# Fitting a minibinder to 7,8-dihydroneopterin aldolase

Our target was 7,8-dihydroneopterin aldolase from Bacteroidota: MGIIRVEDIRCFAYHGCLEEEGVVGTEFSVDVELKADLSVSAKSDLLADTIDYVAVSRLVQEEMAIRSKLIEHVAQRIIKRLMQDFCSVESSKVVVVKHAAPIYGEVKRVSVTLEAKK

Our starting point was a helical minibinder of 94 residues: NEQEEREREFNRKFQRIGIKYFRKLKKAKKKGDRGKMLRILREFIREAVRFFRKNPGIPKVVKIEKALRVIRVVEYFGLDTDEAERALDKVLNQ

Here is the predicted structure of the unmutated complex.
Amino acid sequence: MGIIRVEDIRCFAYHGCLEEEGVVGTEFSVDVELKADLSVSAKSDLLADTIDYVAVSRLVQEEMAIRSKLIEHVAQRIIKRLMQDFCSVESSKVVVVKHAAPIYGEVKRVSVTLEAKK
Amino acid sequence: NEQEEREREFNRKFQRIGIKYFRKLKKAKKKGDRGKMLRILREFIREAVRFFRKNPGIPKVVKIEKALRVIRVVEYFGLDTDEAERALDKVLNQ
């Protein structure tokens, strides 16, 4: 059993409840952690045997491009696809971070963490 | 790192500018005052241009991305984008 982390996936996106958020947008980042049996790819040294972290990053970008009002809503879409698209994954953790949220006063960032298991 | 933090601060400050002018445009649109909307648009363009000039260490690609946000706001309010495109293109190619 091993862990793959794809961290600080940077996305410009429009998540938020306010009208101006859906037009102006802001910077987000996403961290993904996947727990899976990596023994096959560790032995074979073949890209086909591992979890393709480029595909993970692409998945995140695709979901982040679809506006949600709540960041936990987009986090839920991401984690659902991670568990569906990578059948070898036993559990996953997703952190969605919203940067530059001036609507919240002096708060530099807001984040949501979701976890899923098979 | 120090460059990553500079870019995040630049992005935060620009987002505040964008929110400010979005709200001003929305208020003027509610009143049906297109003349005021055009004056606010010109203020937005001027402030965005000044902000880019004050931050010469920020990569051009980051500034282009912010310029596209200005255009997106202008389009959202149904205003002509030509003035914004010309002014932003000029500052980005200096």
């Amino acid at each position: 059993m091993g862990i793959i982390r794809v961290e600080d996936i940077r996305c410009f996106a429009y998540h938020g409840c306010l009208e101006e958020e859906g037009v102006v947008g802001t910077e987000f980042s996403v961290d993904v952690e996947l727990k899976a049996d990596l023994s096959v790819s560790a032995k074979s040294d073949l890209l086909a045997d591992t979890i393709d972290y480029v595909a993970v990053s692409r998945l995140v970008q695709e979901e982040m491009a679809i506006r949600s009002k709540l960041i936990e809503h987009v986090a839920q879409r991401i984690i659902k696809r991670l568990m569906q698209d990578f059948c070898s994954v036993e559990s996953s953790k997703v952190v969605v971070v919203k940067h530059a949220a001036p609507i919240y006063g002096e708060v530099k960032r807001v984040s949501v963490t979701l976890e899923a298991k098979k | 790192n120090e460059q990553e933090e500079r870019e995040r601060e630049f992005n935060r400050k620009f987002q505040r500018i964008g929110i400010k002018y979005f709200r001003k445009l929305k208020k003027a649109k509610k009143k049906g005052d297109r003349g005021k909307m055009l004056r606010i648009l010109r203020e937005f363009i001027r402030e965005a241009v000044r902000f880019f000039r004050k931050n010469p260490g920020i990569p051009k690609v980051v500034k282009i991305e912010k310029a596209l946000r200005v255009i997106r706001v202008v389009e959202y309010f149904g205003l002509d984008t030509d003035e914004a495109e010309r002014a932003l293109d000029k500052v980005l190619n200096q």

Every structure and every effect on binding here was computed, not measured.

Let's begin with the site. The target offered an acidic pair, Glu19 and Glu20, beside hydrophobic Val23 and Val24. Nearby lay aromatic Phe12 and Tyr14, a loop from His99 to Pro102, and charged residues including Asp8, Arg10 and Glu27. The binder's first helix stretched from the target's Arg10 to the acidic pair, while its third helix met the aromatics and Val23.

Every edit was made in the binder, and each design was built on and compared with the current lead, the best design so far.

## The middle of the first helix

With Asn11Leu+Gly18Leu+Phe22Tyr, the design was predicted to bind more weakly than the start. Leu18 settled against the target's Val24, while Tyr22 gave up that valine and hydrogen-bonded to Glu19. Leu11 only grazed the target. The new contacts brought no net benefit, though no single edit could be blamed.

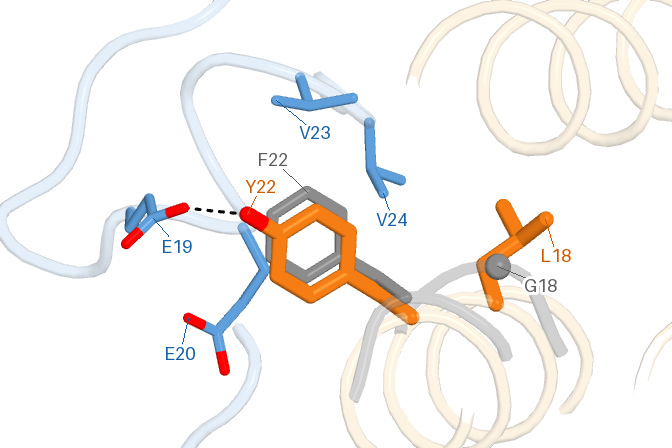
Phe22Tyr and Gly18Leu, with old side chains gray and new ones orange, beside target Glu19, Glu20, Val23 and Val24 in blue. Only one of the repeated predictions is pictured each time, with dashes for its possible hydrogen bonds; the text goes by what most predictions agree on, which may be fewer bonds.

Arg12Gln+Ile19Leu+Glu65Asn was expected to be a much weaker binder. Gln12 stayed against the target's Ala100 and removed a positive charge near Arg109, Leu19 added target Pro102, and position 65 made no lasting contact either way. These contacts did not explain the drop.

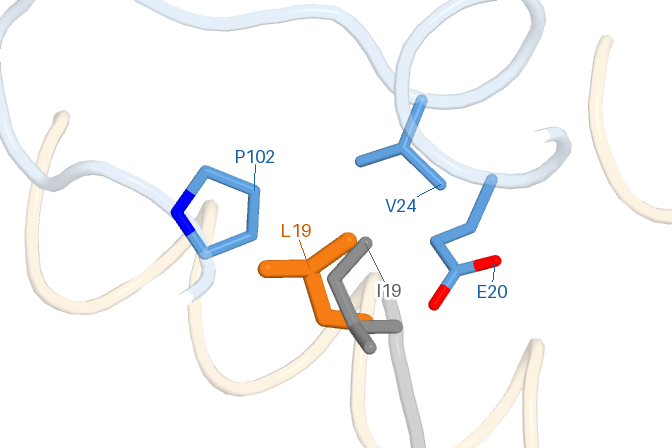
Ile19Leu beside target Glu20, Val24 and Pro102.

Lys24Leu left predicted binding about the same. Although this position sat on the first helix, neither side chain steadily touched the target. The start remained the current lead.

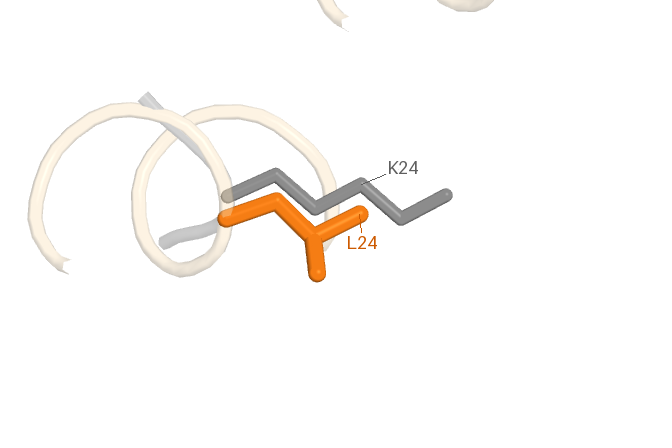
Lys24Leu, with no target residue near enough to draw.

Gln15His+Lys36Glu+Ile64Ala was predicted to bind more tightly and became the current lead. Gln15 had touched the target's Thr26 and hydrogen-bonded to the Ala100 backbone. His15 instead lay against Ala100, Ala101 and Pro102, and the binder's Ile19 also reached that proline. A flat ring may suit this small nonpolar surface. Positions 36 and 64, on the second and third helices, made no lasting target contact, but their contributions could not be separated from the histidine's.

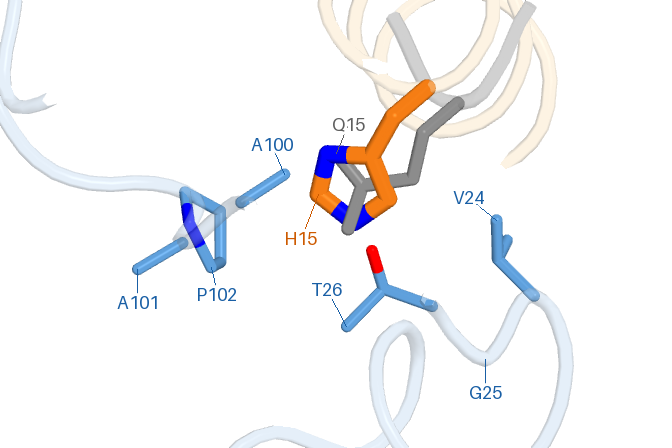
Gln15His with target Val24 to Thr26 and Ala100 to Pro102.

## The charged patch, the loop and the valines

For Glu4Tyr+Arg8Asn+Arg72Lys, predicted binding hardly moved, and the edits were left behind. Tyr4 exchanged a salt bridge with the target's Arg10 for packing and a hydrogen bond to Asp8. Asn8 lost the links to target Asp8 and His99, and Lys72 merely brushed Val23. Relief of like-charge repulsion at positions 4 and 8 may have offset the losses.

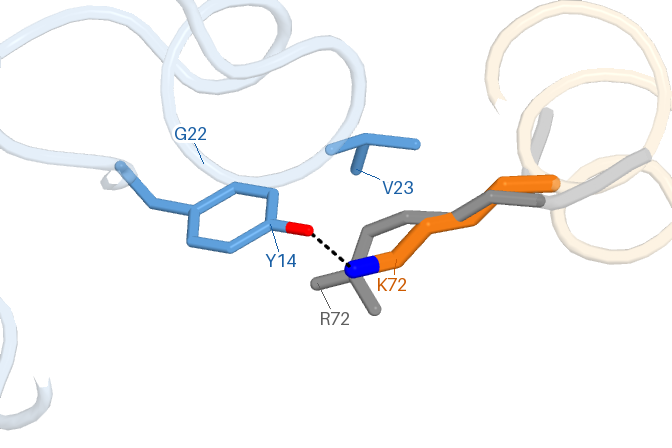
Arg72Lys near target Tyr14, Gly22 and Val23.

Phe22Ser was expected to bind about as well as the current lead, which stayed in place. The ring had covered the target's Glu19, Glu20, Val23 and Val24, whereas serine reached only Glu20. Elsewhere some polar links broke, but the binder's Arg12 and His15 gained hydrogen bonds to the target backbone, perhaps compensating.

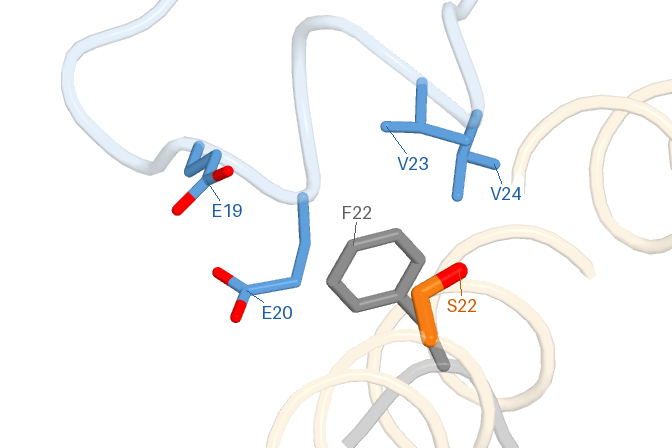
Phe22Ser facing target Glu19, Glu20, Val23 and Val24.

Glu4Phe gave a design predicted to bind more weakly. Near the beginning of the first helix, a salt bridge to the target's Arg10 gave way to a glancing touch, and the binder's Lys66 lost its bridge to Glu27. This position may prefer a polar group, which the earlier tyrosine still offered.

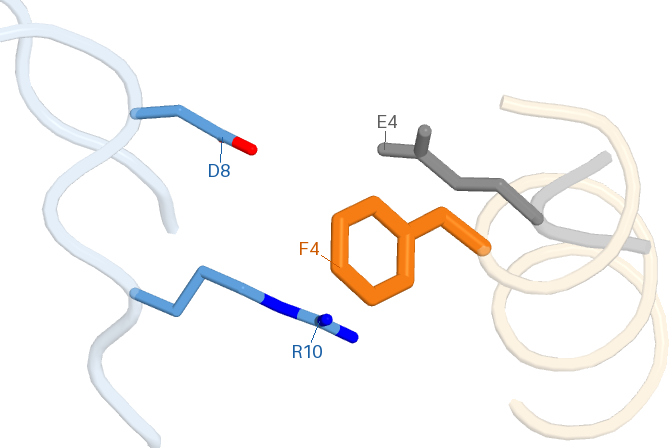
Glu4Phe next to target Asp8 and Arg10.

Arg12Tyr+His15Leu+Phe22Tyr was predicted to bind far more weakly. Leu15 kept the histidine's loop contacts, but position 12 shifted from the target's Lys108 to Ala100, and Tyr22 again lost Val24. The binder's Arg8 also lost its polar links to Asp8 and His99.

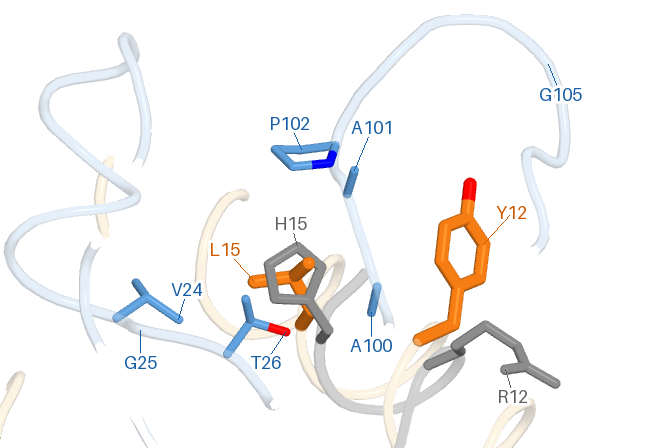
His15Leu and Arg12Tyr with target Val24 to Thr26, Ala100 to Pro102, and Gly105.

What about Arg12Tyr alone? It too was expected to be a much weaker binder, although tyrosine touched the target's Ala100, Glu106 and Lys108 and removed the like charge near Arg109. This edit could therefore have accounted for the previous result, but the contacts did not reveal why arginine was preferred.

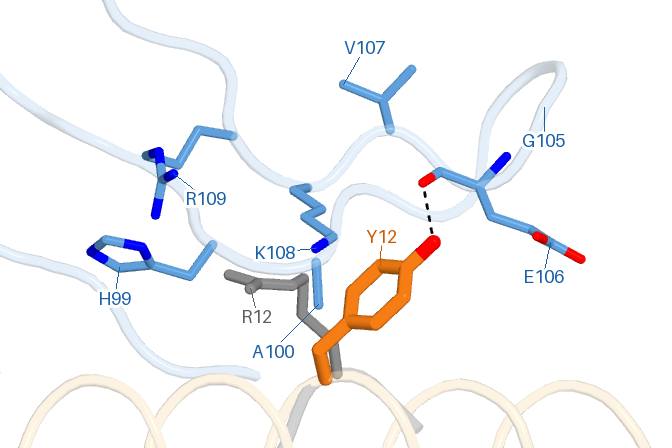
Arg12Tyr among target His99, Ala100 and Gly105 to Arg109.

## Around the glutamates

With Phe22Ile, the design was predicted to bind far more weakly. It could not be placed reliably on the target, so there were no new contacts to interpret. Since serine had been tolerated, losing the ring was not a sufficient explanation. Isoleucine's branching close to the backbone may have fitted poorly here.

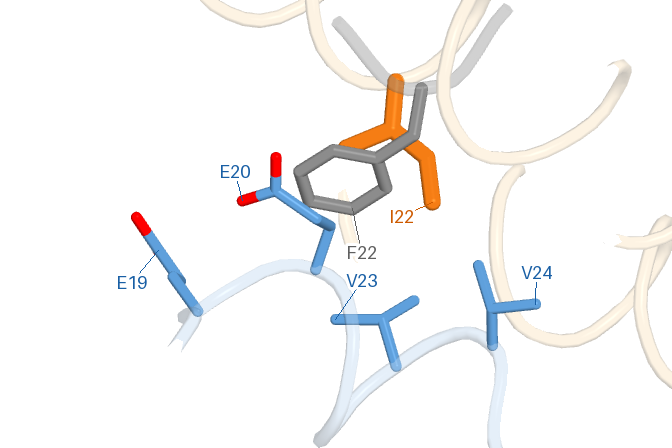
Phe22Ile with target Glu19, Glu20, Val23 and Val24.

Asn11Arg+Lys26His+Arg69Ser was expected to make a far weaker binder. Arg11 gained a salt bridge to the target's Glu27 as the binder's Lys66 lost its own, and His26 gave up the bridge to Glu19. Ser69 traded target Phe12 and Tyr14 for a hydrogen bond to the Val24 backbone. Together, the losses plausibly outweighed the gains.

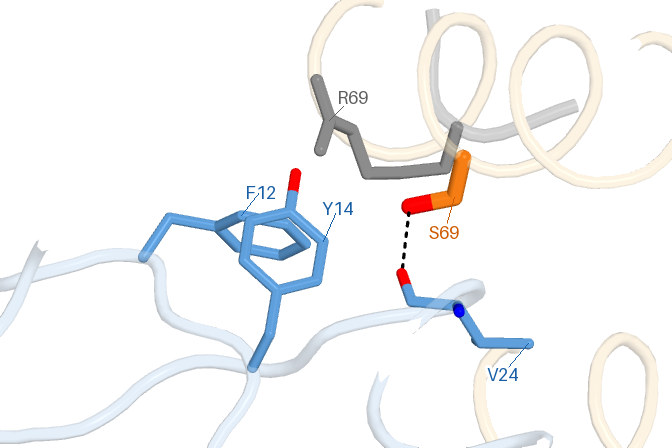
Arg69Ser beside target Phe12, Tyr14 and Val24.

Next came Phe22Ile+Glu65Ile+Lys66Arg, predicted to bind much more weakly. No dependable bound arrangement emerged. Phe22Ile had done that alone, so we learned little about the two third-helix edits near the target's Glu27.

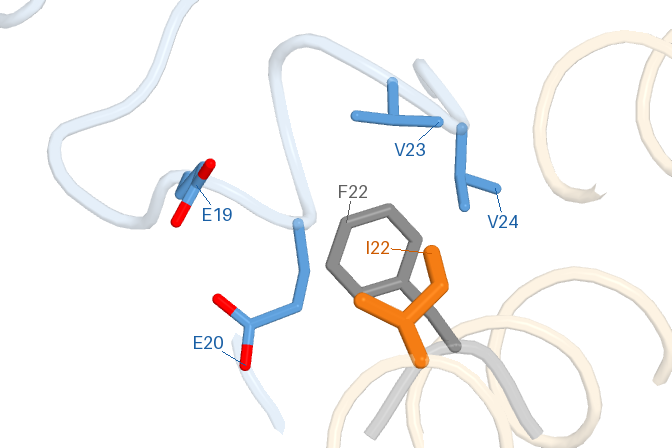
Phe22Ile in this combination, with target Glu19, Glu20, Val23 and Val24.

Asn11Lys was expected to yield a weaker binder. Like asparagine, lysine rested against the target's Glu27, but it formed no salt bridge. Meanwhile the binder's Arg8 lost its bonds to Asp8 and His99, and Arg12 left target Lys108. Placing opposite charges side by side did not guarantee a useful pair.

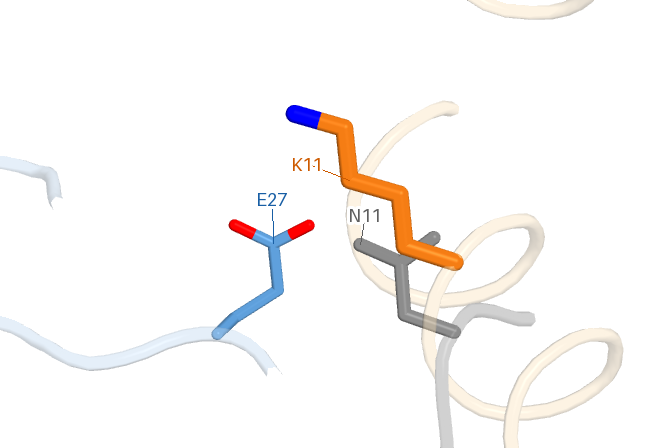
Asn11Lys next to target Glu27.

The Phe22Arg+Lys26Ile+Val73Thr design was predicted to bind far more weakly. It removed the ring covering the target's valines and the charge paired with Glu19, and made a marginal third-helix contact polar. Its placement was too uncertain to say which change mattered.

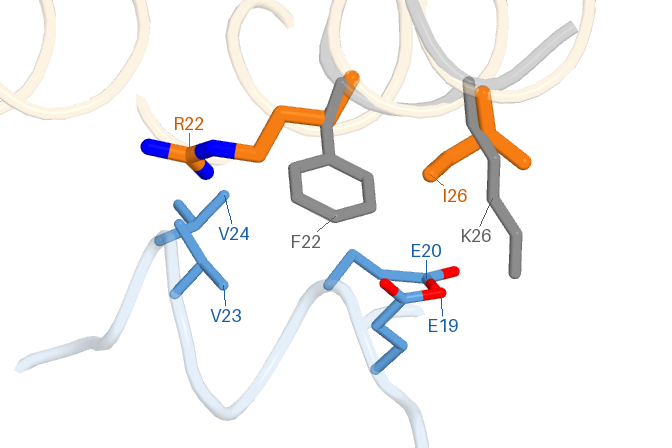
Phe22Arg and Lys26Ile, overlaid on the earlier design's pose, with target Glu19, Glu20, Val23 and Val24.

His15Lys+Ile19Tyr+Lys26Tyr was expected to be a weaker binder. Lys15 formed a salt bridge with the target's Glu27, and Tyr19 spread onto Ala101 and Ile103. However, Tyr26 could not keep the bridge to target Glu19, and the binder's Glu4 and Arg8 lost theirs. Gains in the middle of the helix may have been outweighed by losses at both ends.

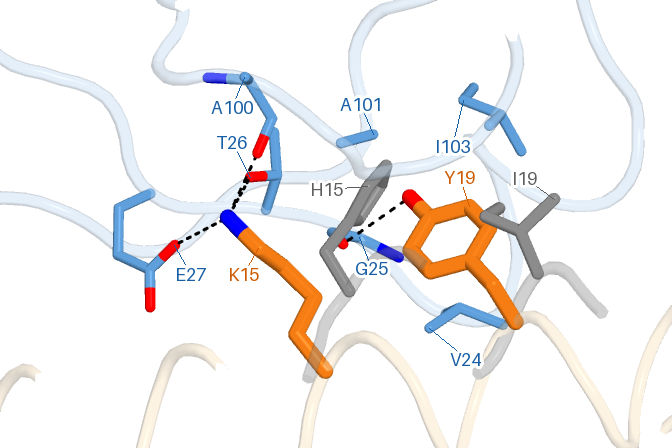
Ile19Tyr and His15Lys with target Val24 to Glu27, Ala100, Ala101 and Ile103.

## The third helix and the aromatic patch

Glu65Gln was predicted to bind more tightly and was carried forward. In the preceding lead, Glu65 had sat near the target's Glu27. Glutamine kept roughly the same shape without the charge and made no lasting contact, so the likely benefit was relief from repulsion.

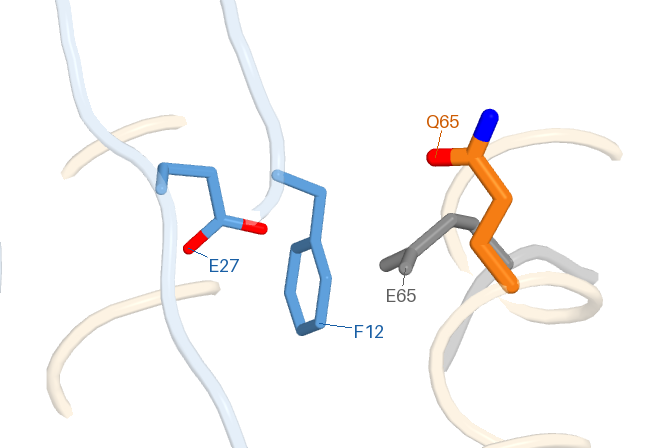
Glu65Gln near target Phe12 and Glu27.

Adding Arg69Val gave a design expected to be a stronger binder, and it became the current lead. Valine gave up the hydrogen bond to the target's Tyr14, kept Phe12 and added Val24, while the binder's Gln65 now touched Phe12 too. A compact nonpolar side chain seemed to suit this hydrophobic patch.

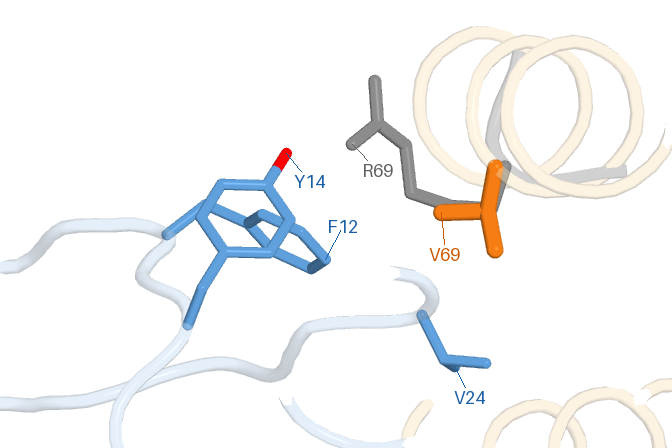
Arg69Val beside target Phe12, Tyr14 and Val24.

Val61Ser made no appreciable difference to predicted binding and was not kept. Neither residue at this third-helix position held a contact with the target.

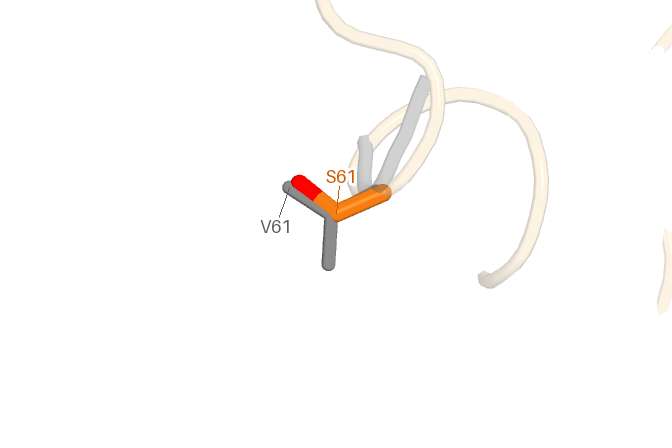
Val61Ser, with no target residue close enough to show.

## The whole interface

The best design carried Gln15His+Lys36Glu+Ile64Ala+Glu65Gln+Arg69Val. It was predicted to bind far more tightly than the start, with a confidently modelled interface.

Its sequence was: NEQEEREREFNRKFHRIGIKYFRKLKKAKKKGDRGEMLRILREFIREAVRFFRKNPGIPKVVKAQKALVVIRVVEYFGLDTDEAERALDKVLNQ

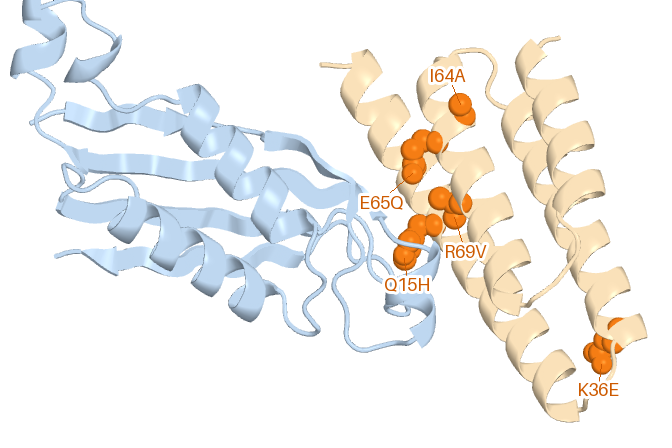
The final complex, with the target pale blue, the binder pale orange and side chains changed from the start as orange spheres.

So what did this target want? Along the binder's first helix, the predictions favored a packed middle, with His15 on the target's Ala100 to Pro102, and Ile19 and Phe22 over Val24. Complementary charges flanked it: binder Glu4 and Arg8 paired with target Arg10 and Asp8, and binder Arg23 and Lys26 with target Glu20 and Glu19.

On the third helix, they favored neutral Gln65 and compact, nonpolar Val69 against the target's Phe12, each supported by a single edit. The best design also retained Lys66 paired with target Glu27, and Arg72 and Tyr76 around target Val23.

The predictions argued against a negative charge at binder position 65, and against Glu4Phe, Asn11Lys and especially Arg12Tyr and Phe22Ile. Every design that replaced Arg12 was expected to be a much weaker binder, even when its contacts looked better, so extra contacts alone were a poor guide.